A minibinder against a cupin domain-containing protein

The starting design is a 63-residue minibinder that lays several strands against the loops and strands of its target, a cupin domain-containing protein from Actinomycetes. All structures and outcomes here are predicted rather than measured, and real binding may differ.

Target sequence: METKFSPEDHIHNLLDGVRRAMYDDAGVELEDIFGVSGSRAEALPDLTIGLDRIVMLPGTAFPLHVHPGAHLLYVLDGRGGLRVDGQDYVLERGDSIYVPADYPHGVQGPVDDRPLEFLAFGVPHHEVDSTTRMVLVRDDETVTS

Starting binder sequence: MRKITLETIDNTSITVPIEEITVYFSSEEKKDKNGKPYRKATVVYDNLFYPVRVPVEDFELLR

Co-folded model of the target and the binder:
């Protein structure tokens, strides 16, 4: 069976899409962070790619995590921060960001009165509401109190 | 120098000098498990971004 182009499946307006809840790898909802599902395709055998829009309200963060694949991000609106190696780099409209596979990073919500909104292109792609999209880096070793 | 202690969304805390931070409030008021109103916010201090919960009684200190 050959895959045909399907407008219903292959054309998405990410500015109008339904906002879905997002979860960490333990199934805990990331409050006030939403994903809008976009285009998804099997680019090669066993390789799915996809493009989604992420919306973060003030007071939110993606905790420090890794992906098994790489992400390209593009900031649509708002200002926020990319947490890498203990530093926050300002993200703003028009920024393109490459996040290497297995590199720990976080995304800090907006330093603006507008939401932080960005596109996320994933290779391989995981759905926005999947518990497999990110793997948290947990280094919260607590000394005995 | 006056300081404030704020609870982060991962249930730790930061203590920061009030005059050295910038605060970006969410527009939505929420209530904790005890019905106490608060807003989520991003605090910028020393070039790091902290997602926090700000109880309503602390708004005047941070405005």
């Amino acid at each position: 069976m050959e895959t045909k182009f399907s407008p219903e499946d292959h054309i998405h307006n990410l500015l109008d899409g339904v906002r879905r809840a997002m979860y960490d790898d333990a199934g805990v909802e990331l409050e006030d962070i939403f994903g809008v599902s976009g285009s998804r395709a099997e680019a090669l055998p066993d390789l799915t790619i996809g493009l989604d829009r992420i919306v973060m309200l003030p007071g939110t963060a993606f905790p420090l995590h890794v992906h098994p694949g790489a992400h390209l991000l593009y900031v649509l609106d708002g200002r926020g921060g990319l947490r890498v190696d203990g530093q926050d780099y300002v993200l703003e409209r028009g920024d393109s960001i490459y996040v290497p596979a297995d590199y720990p990073h976080g995304v800090q919500g907006p330093v603006d009165d507008r939401p932080l909104e960005f596109l996320a292109f994933g290779v391989p792609h995981h759905e926005v509401d999947s518990t497999t999209r990110m793997v948290l880096v947990r280094d919260d070793e607590t000394v005995t109190s | 120098m006056r300081k404030i202690t704020l609870e982060t969304i991962d249930n730790t805390s930061i203590t920061v000098p009030i005059e050295e931070i910038t605060v970006y409030f969410s527009s939505e008021e929420k209530k904790d498990k005890n019905g106490k109103p608060y807003r989520k916010a991003t605090v910028v201090y020393d070039n790091l971004f902290y997602p926090v919960r700000v109880p309503v009684e602390d708004f005047e200190l941070l405005r």

Binder Phe49 rests against target Gly80, Gly81, Asp88, Gln108 and Val111, with backbone hydrogen bonds to Arg83 and Asp88, while binder Leu48 lies on target Gln87 and Asp88. Binder Tyr24 and Val44 also meet target Val111. The target loop from Pro58 to Thr60 is covered by binder Ile9, Ser26, Lys40, Thr42 and Pro51. Binder Lys30 and Lys40 form salt bridges with target Glu31 and Asp32, and binder Glu28 brings a like charge near that aspartate.

The first variant, Thr22Glu, is predicted to improve binding. Neither side chain makes a persistent contact with the target from this position on the binder's third strand, so the contacts do not explain the gain. Glu22 is carried forward.

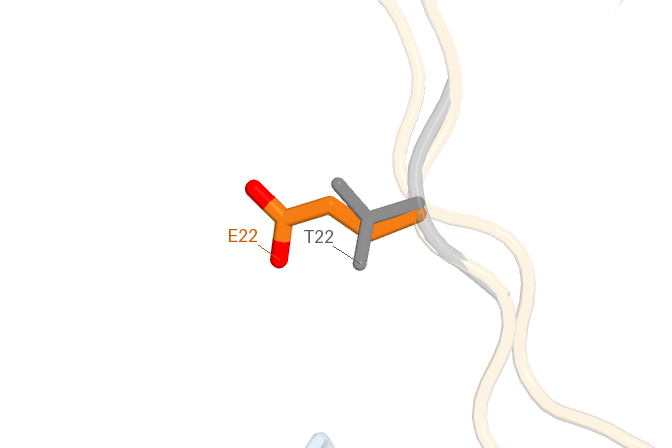
Thr22Glu, with the old side chain in gray and the new one in orange; target residues, blue in the close-ups, are too distant to appear here. In every panel, a dashed line is a polar contact in that particular model; the discussion ignores those that don't recur across predictions.

Ala41Ser + Val44Phe ranks far lower than the best design so far and is dropped. On the binder's fifth strand, Ala41 only grazes target Pro58 and Gly59, while Val44 rests on target Val111. The variant cannot be placed reliably on the target, leaving no new contacts to inspect. One mutation adds a hydroxyl and the other a large ring, and this pair alone cannot tell us which matters.

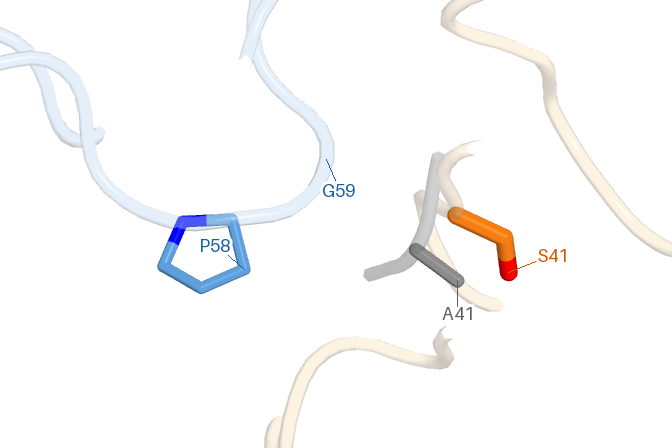
Ala41Ser beside target Pro58 and Gly59.

Lys40Pro + Ala41Pro is predicted to impair binding severely. In the best design so far, binder Lys40 pairs with target Glu31 and Asp32, hydrogen bonds to the Glu31 backbone and lies against Gly59; the variant has no dependable bound arrangement. Proline removes that positive charge, and it also lacks the amide hydrogen used in strand pairing, so two in a row may well distort the fifth strand. Neither is kept.

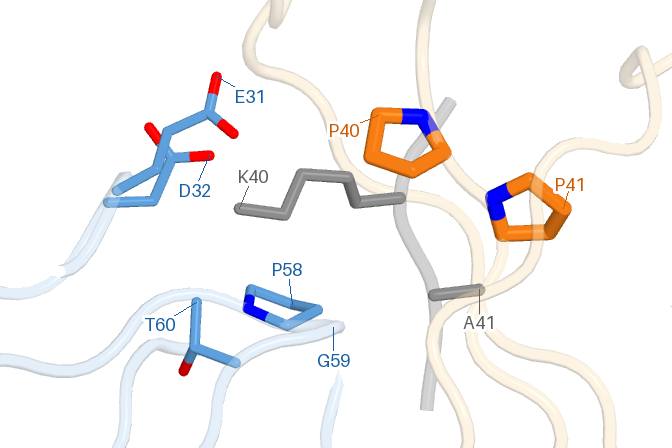
Lys40Pro + Ala41Pro overlaid on the earlier design's pose, with target Glu31, Asp32, Pro58, Gly59 and Thr60.

Lys30Arg ranks lower. From the binder's fourth strand, arginine forms the same salt bridges to target Glu31 and Asp32 as lysine, but binder Lys40 loses its hydrogen bond to the Glu31 backbone. The broader guanidinium group may fit this shared site less comfortably, and lysine stays.

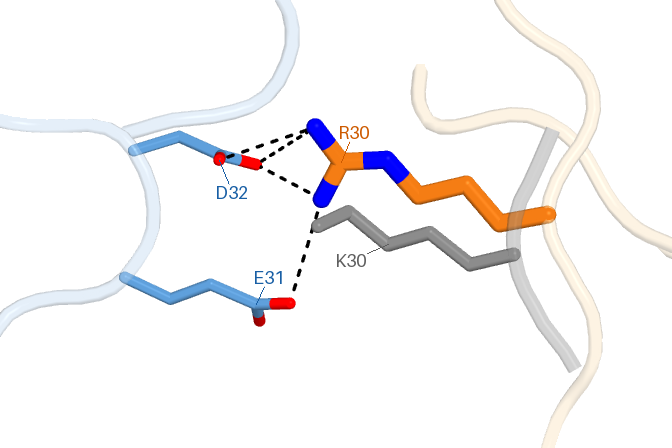
Lys30Arg with target Glu31 and Asp32.

Thr42Ser ranks higher and joins Glu22 in the best design so far. Both versions of this fifth-strand residue hydrogen bond to the backbone of target Gly59 and Pro110, linking two loops. Serine keeps the hydroxyl and sheds a methyl group, which perhaps lets it settle more easily between them, although the unchanged hydrogen bonds do not establish that.

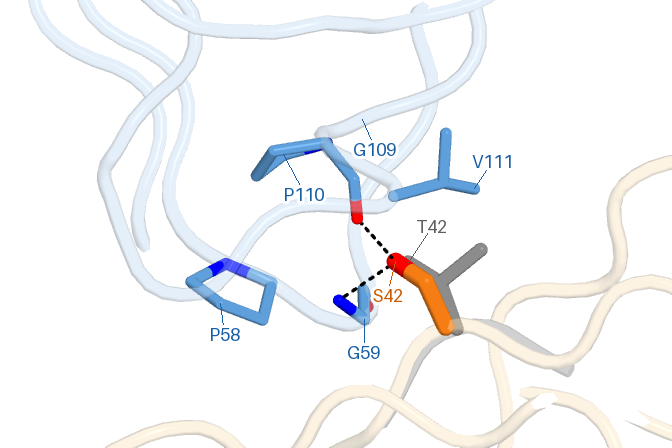
Thr42Ser among target Pro58, Gly59, Gly109, Pro110 and Val111.

Lys30Arg + Pro51Ala is predicted to impair binding and is set aside. Arginine retains the contacts with target Glu31 and Asp32, and alanine on the binder's sixth strand still sits against target Gly59 and Thr60, as proline does. However, a backbone hydrogen bond from binder Phe49 to target Gln108, present in the best design so far, disappears. Because Lys30Arg has already ranked lower alone, the loss cannot be assigned to Pro51Ala.

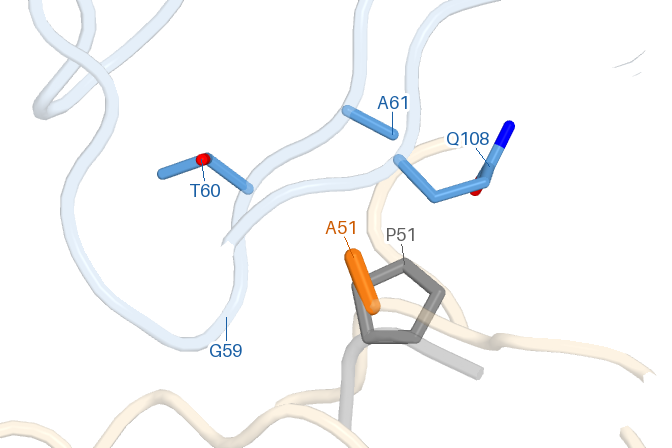
Pro51Ala with target Gly59, Thr60, Ala61 and Gln108.

Lys30Arg by itself, now alongside Ser42, again ranks lower and is not kept. It preserves the packing against target Glu31 and both salt bridges, and binder Pro51 even gains a contact with target Ala61. No hydrogen bond from binder Lys40 is lost this time, so that cannot be the general explanation. The preference for lysine is consistent, but the contacts leave its cause open.

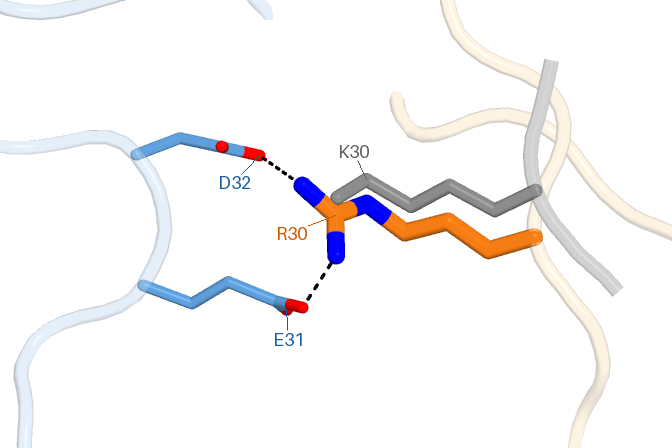
Lys30Arg in the Ser42 design, next to target Glu31 and Asp32.

With Asn47Gly, the design ranks far lower. This binder loop residue makes only glancing contact with target Asp88 before and after, but nearby binder Phe49 loses its backbone hydrogen bond to target Gln108. That bond also vanishes in a milder setback, so it hardly accounts for the size of the drop. Glycine may instead loosen the loop leading into the sixth strand. Asn47 stays.

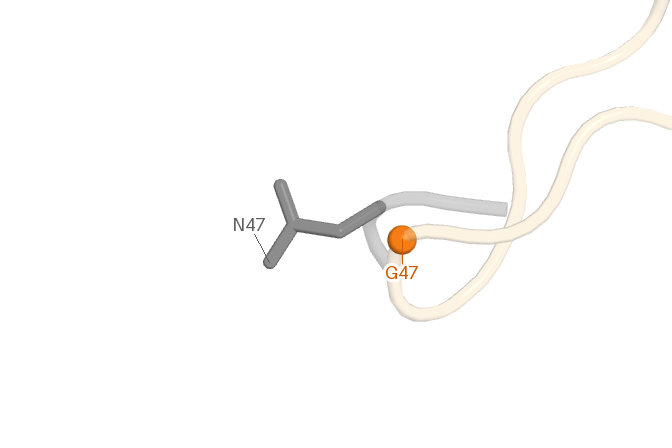
Asn47Gly, with no target residue near enough to be drawn.

Lys30Arg + Leu48Arg is predicted to impair binding, and the pair is discarded. Binder position 30 keeps its contacts with the acidic loop. On the sixth strand, Arg48 gives up leucine's packing against target Gln87 and Asp88, hydrogen bonds to the backbone of target Gly86 and lies against target Arg83, a like charge. Binder Pro51 gains target Ala61, while binder Phe49 loses its bond to target Gln108. With the unfavorable Lys30Arg present, the value of Arg48 is unresolved.

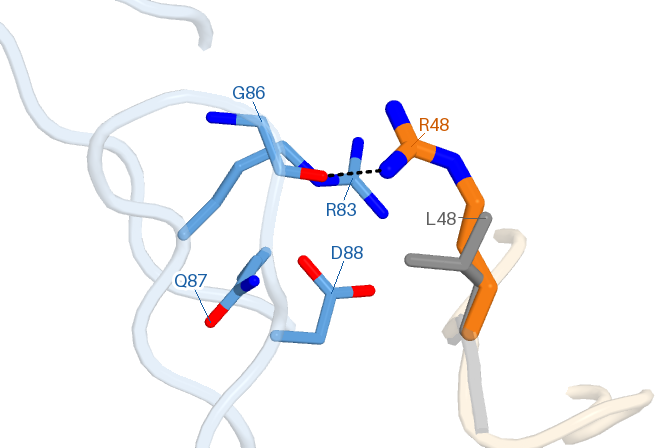
Leu48Arg with target Arg83, Gly86, Gln87 and Asp88.

Phe49Ala ranks far lower. The binder's phenylalanine spreads across target Gly80, Gly81, Asp88, Gln108 and Val111, and without it no convincing complex emerges. Glycines leave the backbone exposed as a flat surface that suits an aromatic ring. Alanine could in principle make the same backbone hydrogen bonds, so the ring itself appears to be the anchor, and it is retained.

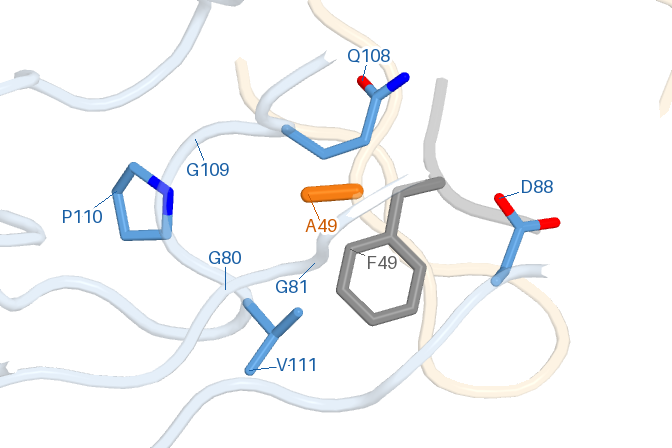
Phe49Ala against target Gly80, Gly81, Asp88 and the stretch from Gln108 to Val111.

Phe25Asn is predicted to impair binding and is not adopted. From the binder's third strand, Phe25 just brushes target Pro58, whereas asparagine makes no lasting contact. So little interface is involved that the cost may come from weaker hydrophobic packing within the binder.

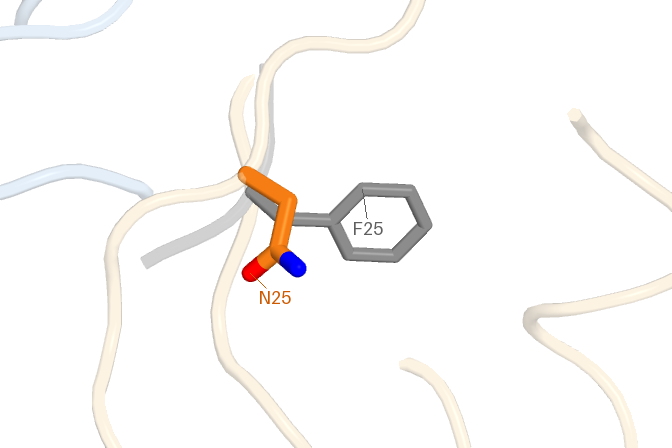
Phe25Asn, with no target residue within drawing distance.

Ala41Glu falls far lower in rank, so alanine stays. Its light contact with target Pro58 and Gly59 gives way to a complex too uncertain to interpret. A longer, charged side chain may lack room here, either against the target loop or within the binder's own fold.

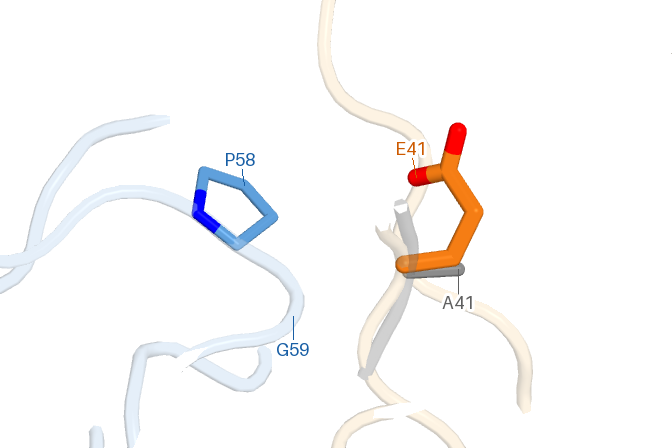
Ala41Glu superimposed on the earlier design's pose, beside target Pro58 and Gly59.

Val52Tyr is predicted to impair binding greatly and is rejected. Val52, on the binder's sixth strand, scarcely reaches target Gly59, yet the tyrosine variant finds no reliable placement. Valine is compact and favors strands, so a bulky phenol plausibly disturbs the structure supporting this edge of the interface.

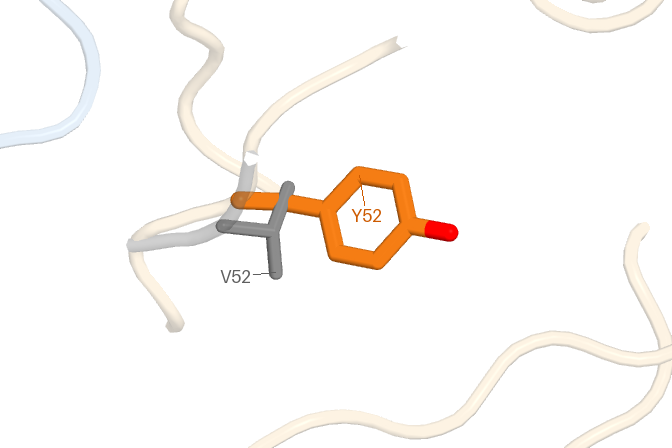
Val52Tyr, with no target residue close enough to show.

Ala41Arg ranks far lower and is also dropped. In place of alanine's marginal contact with target Pro58 and Gly59, there is again no well-defined complex. Since both charges fare badly at this binder position, size or polarity is a likelier problem than the sign of the charge. The earlier serine and proline variants fit a strict preference for alanine, although each carries a second mutation.

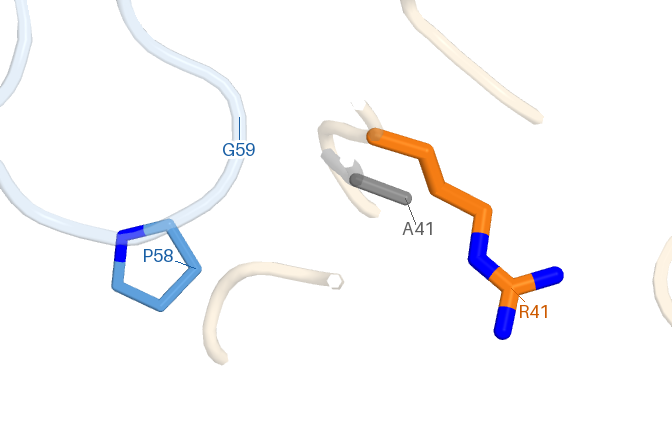
Ala41Arg near target Pro58 and Gly59.

Val44Phe + Leu48Arg is predicted to improve binding, and both mutations enter the best design so far. Binder Phe44 keeps valine's contact with target Val111 and extends to Val90, a nonpolar pair well suited to a ring. Binder Arg48 again trades leucine's packing for a hydrogen bond to the target Gly86 backbone, despite the nearby positive charge of target Arg83. Elsewhere, binder Glu22 gains a salt bridge to target Arg79, and binder Phe49 reaches target Val90 while losing its hydrogen bond to Gln108, which is evidently dispensable. Neither mutation is tested alone, so the credit belongs to the pair. Tolerance of Phe44 here does suggest that Ala41Ser was the trouble earlier, though the backgrounds differ.

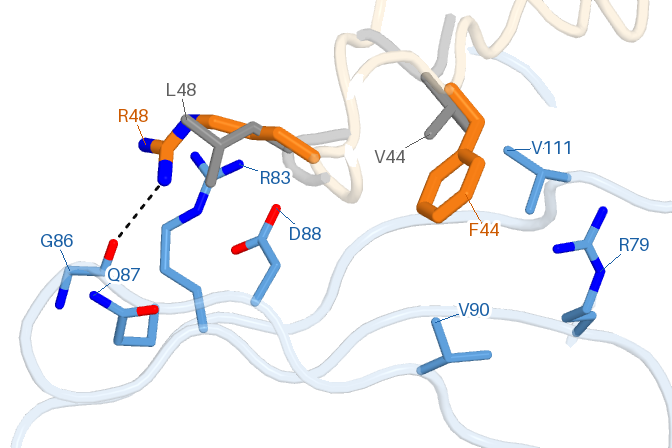
Val44Phe + Leu48Arg with target Arg79, Arg83, Gly86, Gln87, Asp88, Val90 and Val111.

Tyr24His + Lys30Trp ranks far lower and is not kept. On the binder's third strand, Tyr24 lies along target Val111, Asp112 and Asp113; histidine keeps the first two contacts and hydrogen bonds to Asp113. Tryptophan only skims target Glu31 and Asp32, forfeiting lysine's salt bridges, and binder Lys40 loses its bond to the Glu31 backbone. The missing charge pairing is a likely cause, but the histidine's share cannot be separated out.

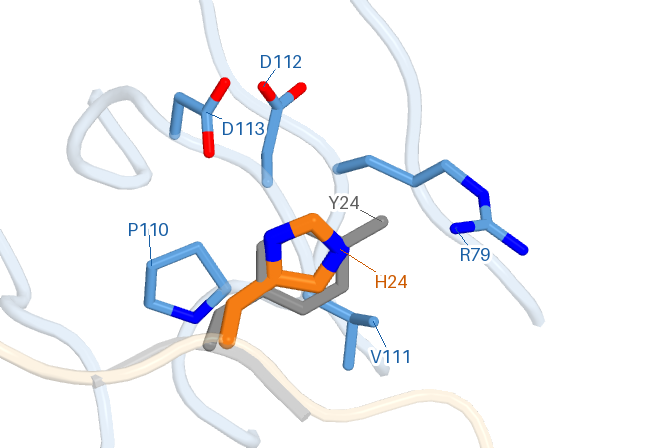
Tyr24His with target Arg79, Pro110, Val111, Asp112 and Asp113.

The best design overall carries Thr22Glu + Thr42Ser + Val44Phe + Leu48Arg. It ranks far higher than the start, and its interface is predicted with confidence.

Final binder sequence: MRKITLETIDNTSITVPIEEIEVYFSSEEKKDKNGKPYRKASVFYDNRFYPVRVPVEDFELLR

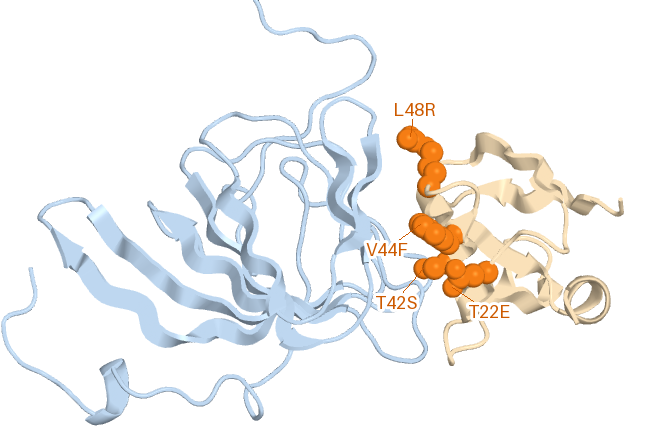
The whole final complex, with the target in pale blue, the binder in pale orange and side chains that differ from the start as orange spheres.

For this target, the predictions favor an aromatic anchor at binder position 49 over target Gly80 and Gly81, and lysines at positions 30 and 40 facing target Glu31 and Asp32. They prefer a small hydroxyl side chain at binder position 42, between the backbones of target Gly59 and Pro110. Binder Phe44 and Arg48 are favored together, the ring covering target Val90 and Val111 and the arginine reaching the Gly86 backbone. Glutamate suits binder position 22, where it ends up paired with target Arg79, although its benefit appears before that contact does. Binder Tyr24 and Pro51 cover target loops, but neither is changed in isolation.

The predictions argue against removing the Phe49 ring, exchanging Lys30 even for arginine, or putting consecutive prolines in the fifth strand. They also favor leaving binder Phe25, Ala41, Asn47 and Val52 as they are: these residues have little direct contact with the target, but probably hold in shape the surface that meets it.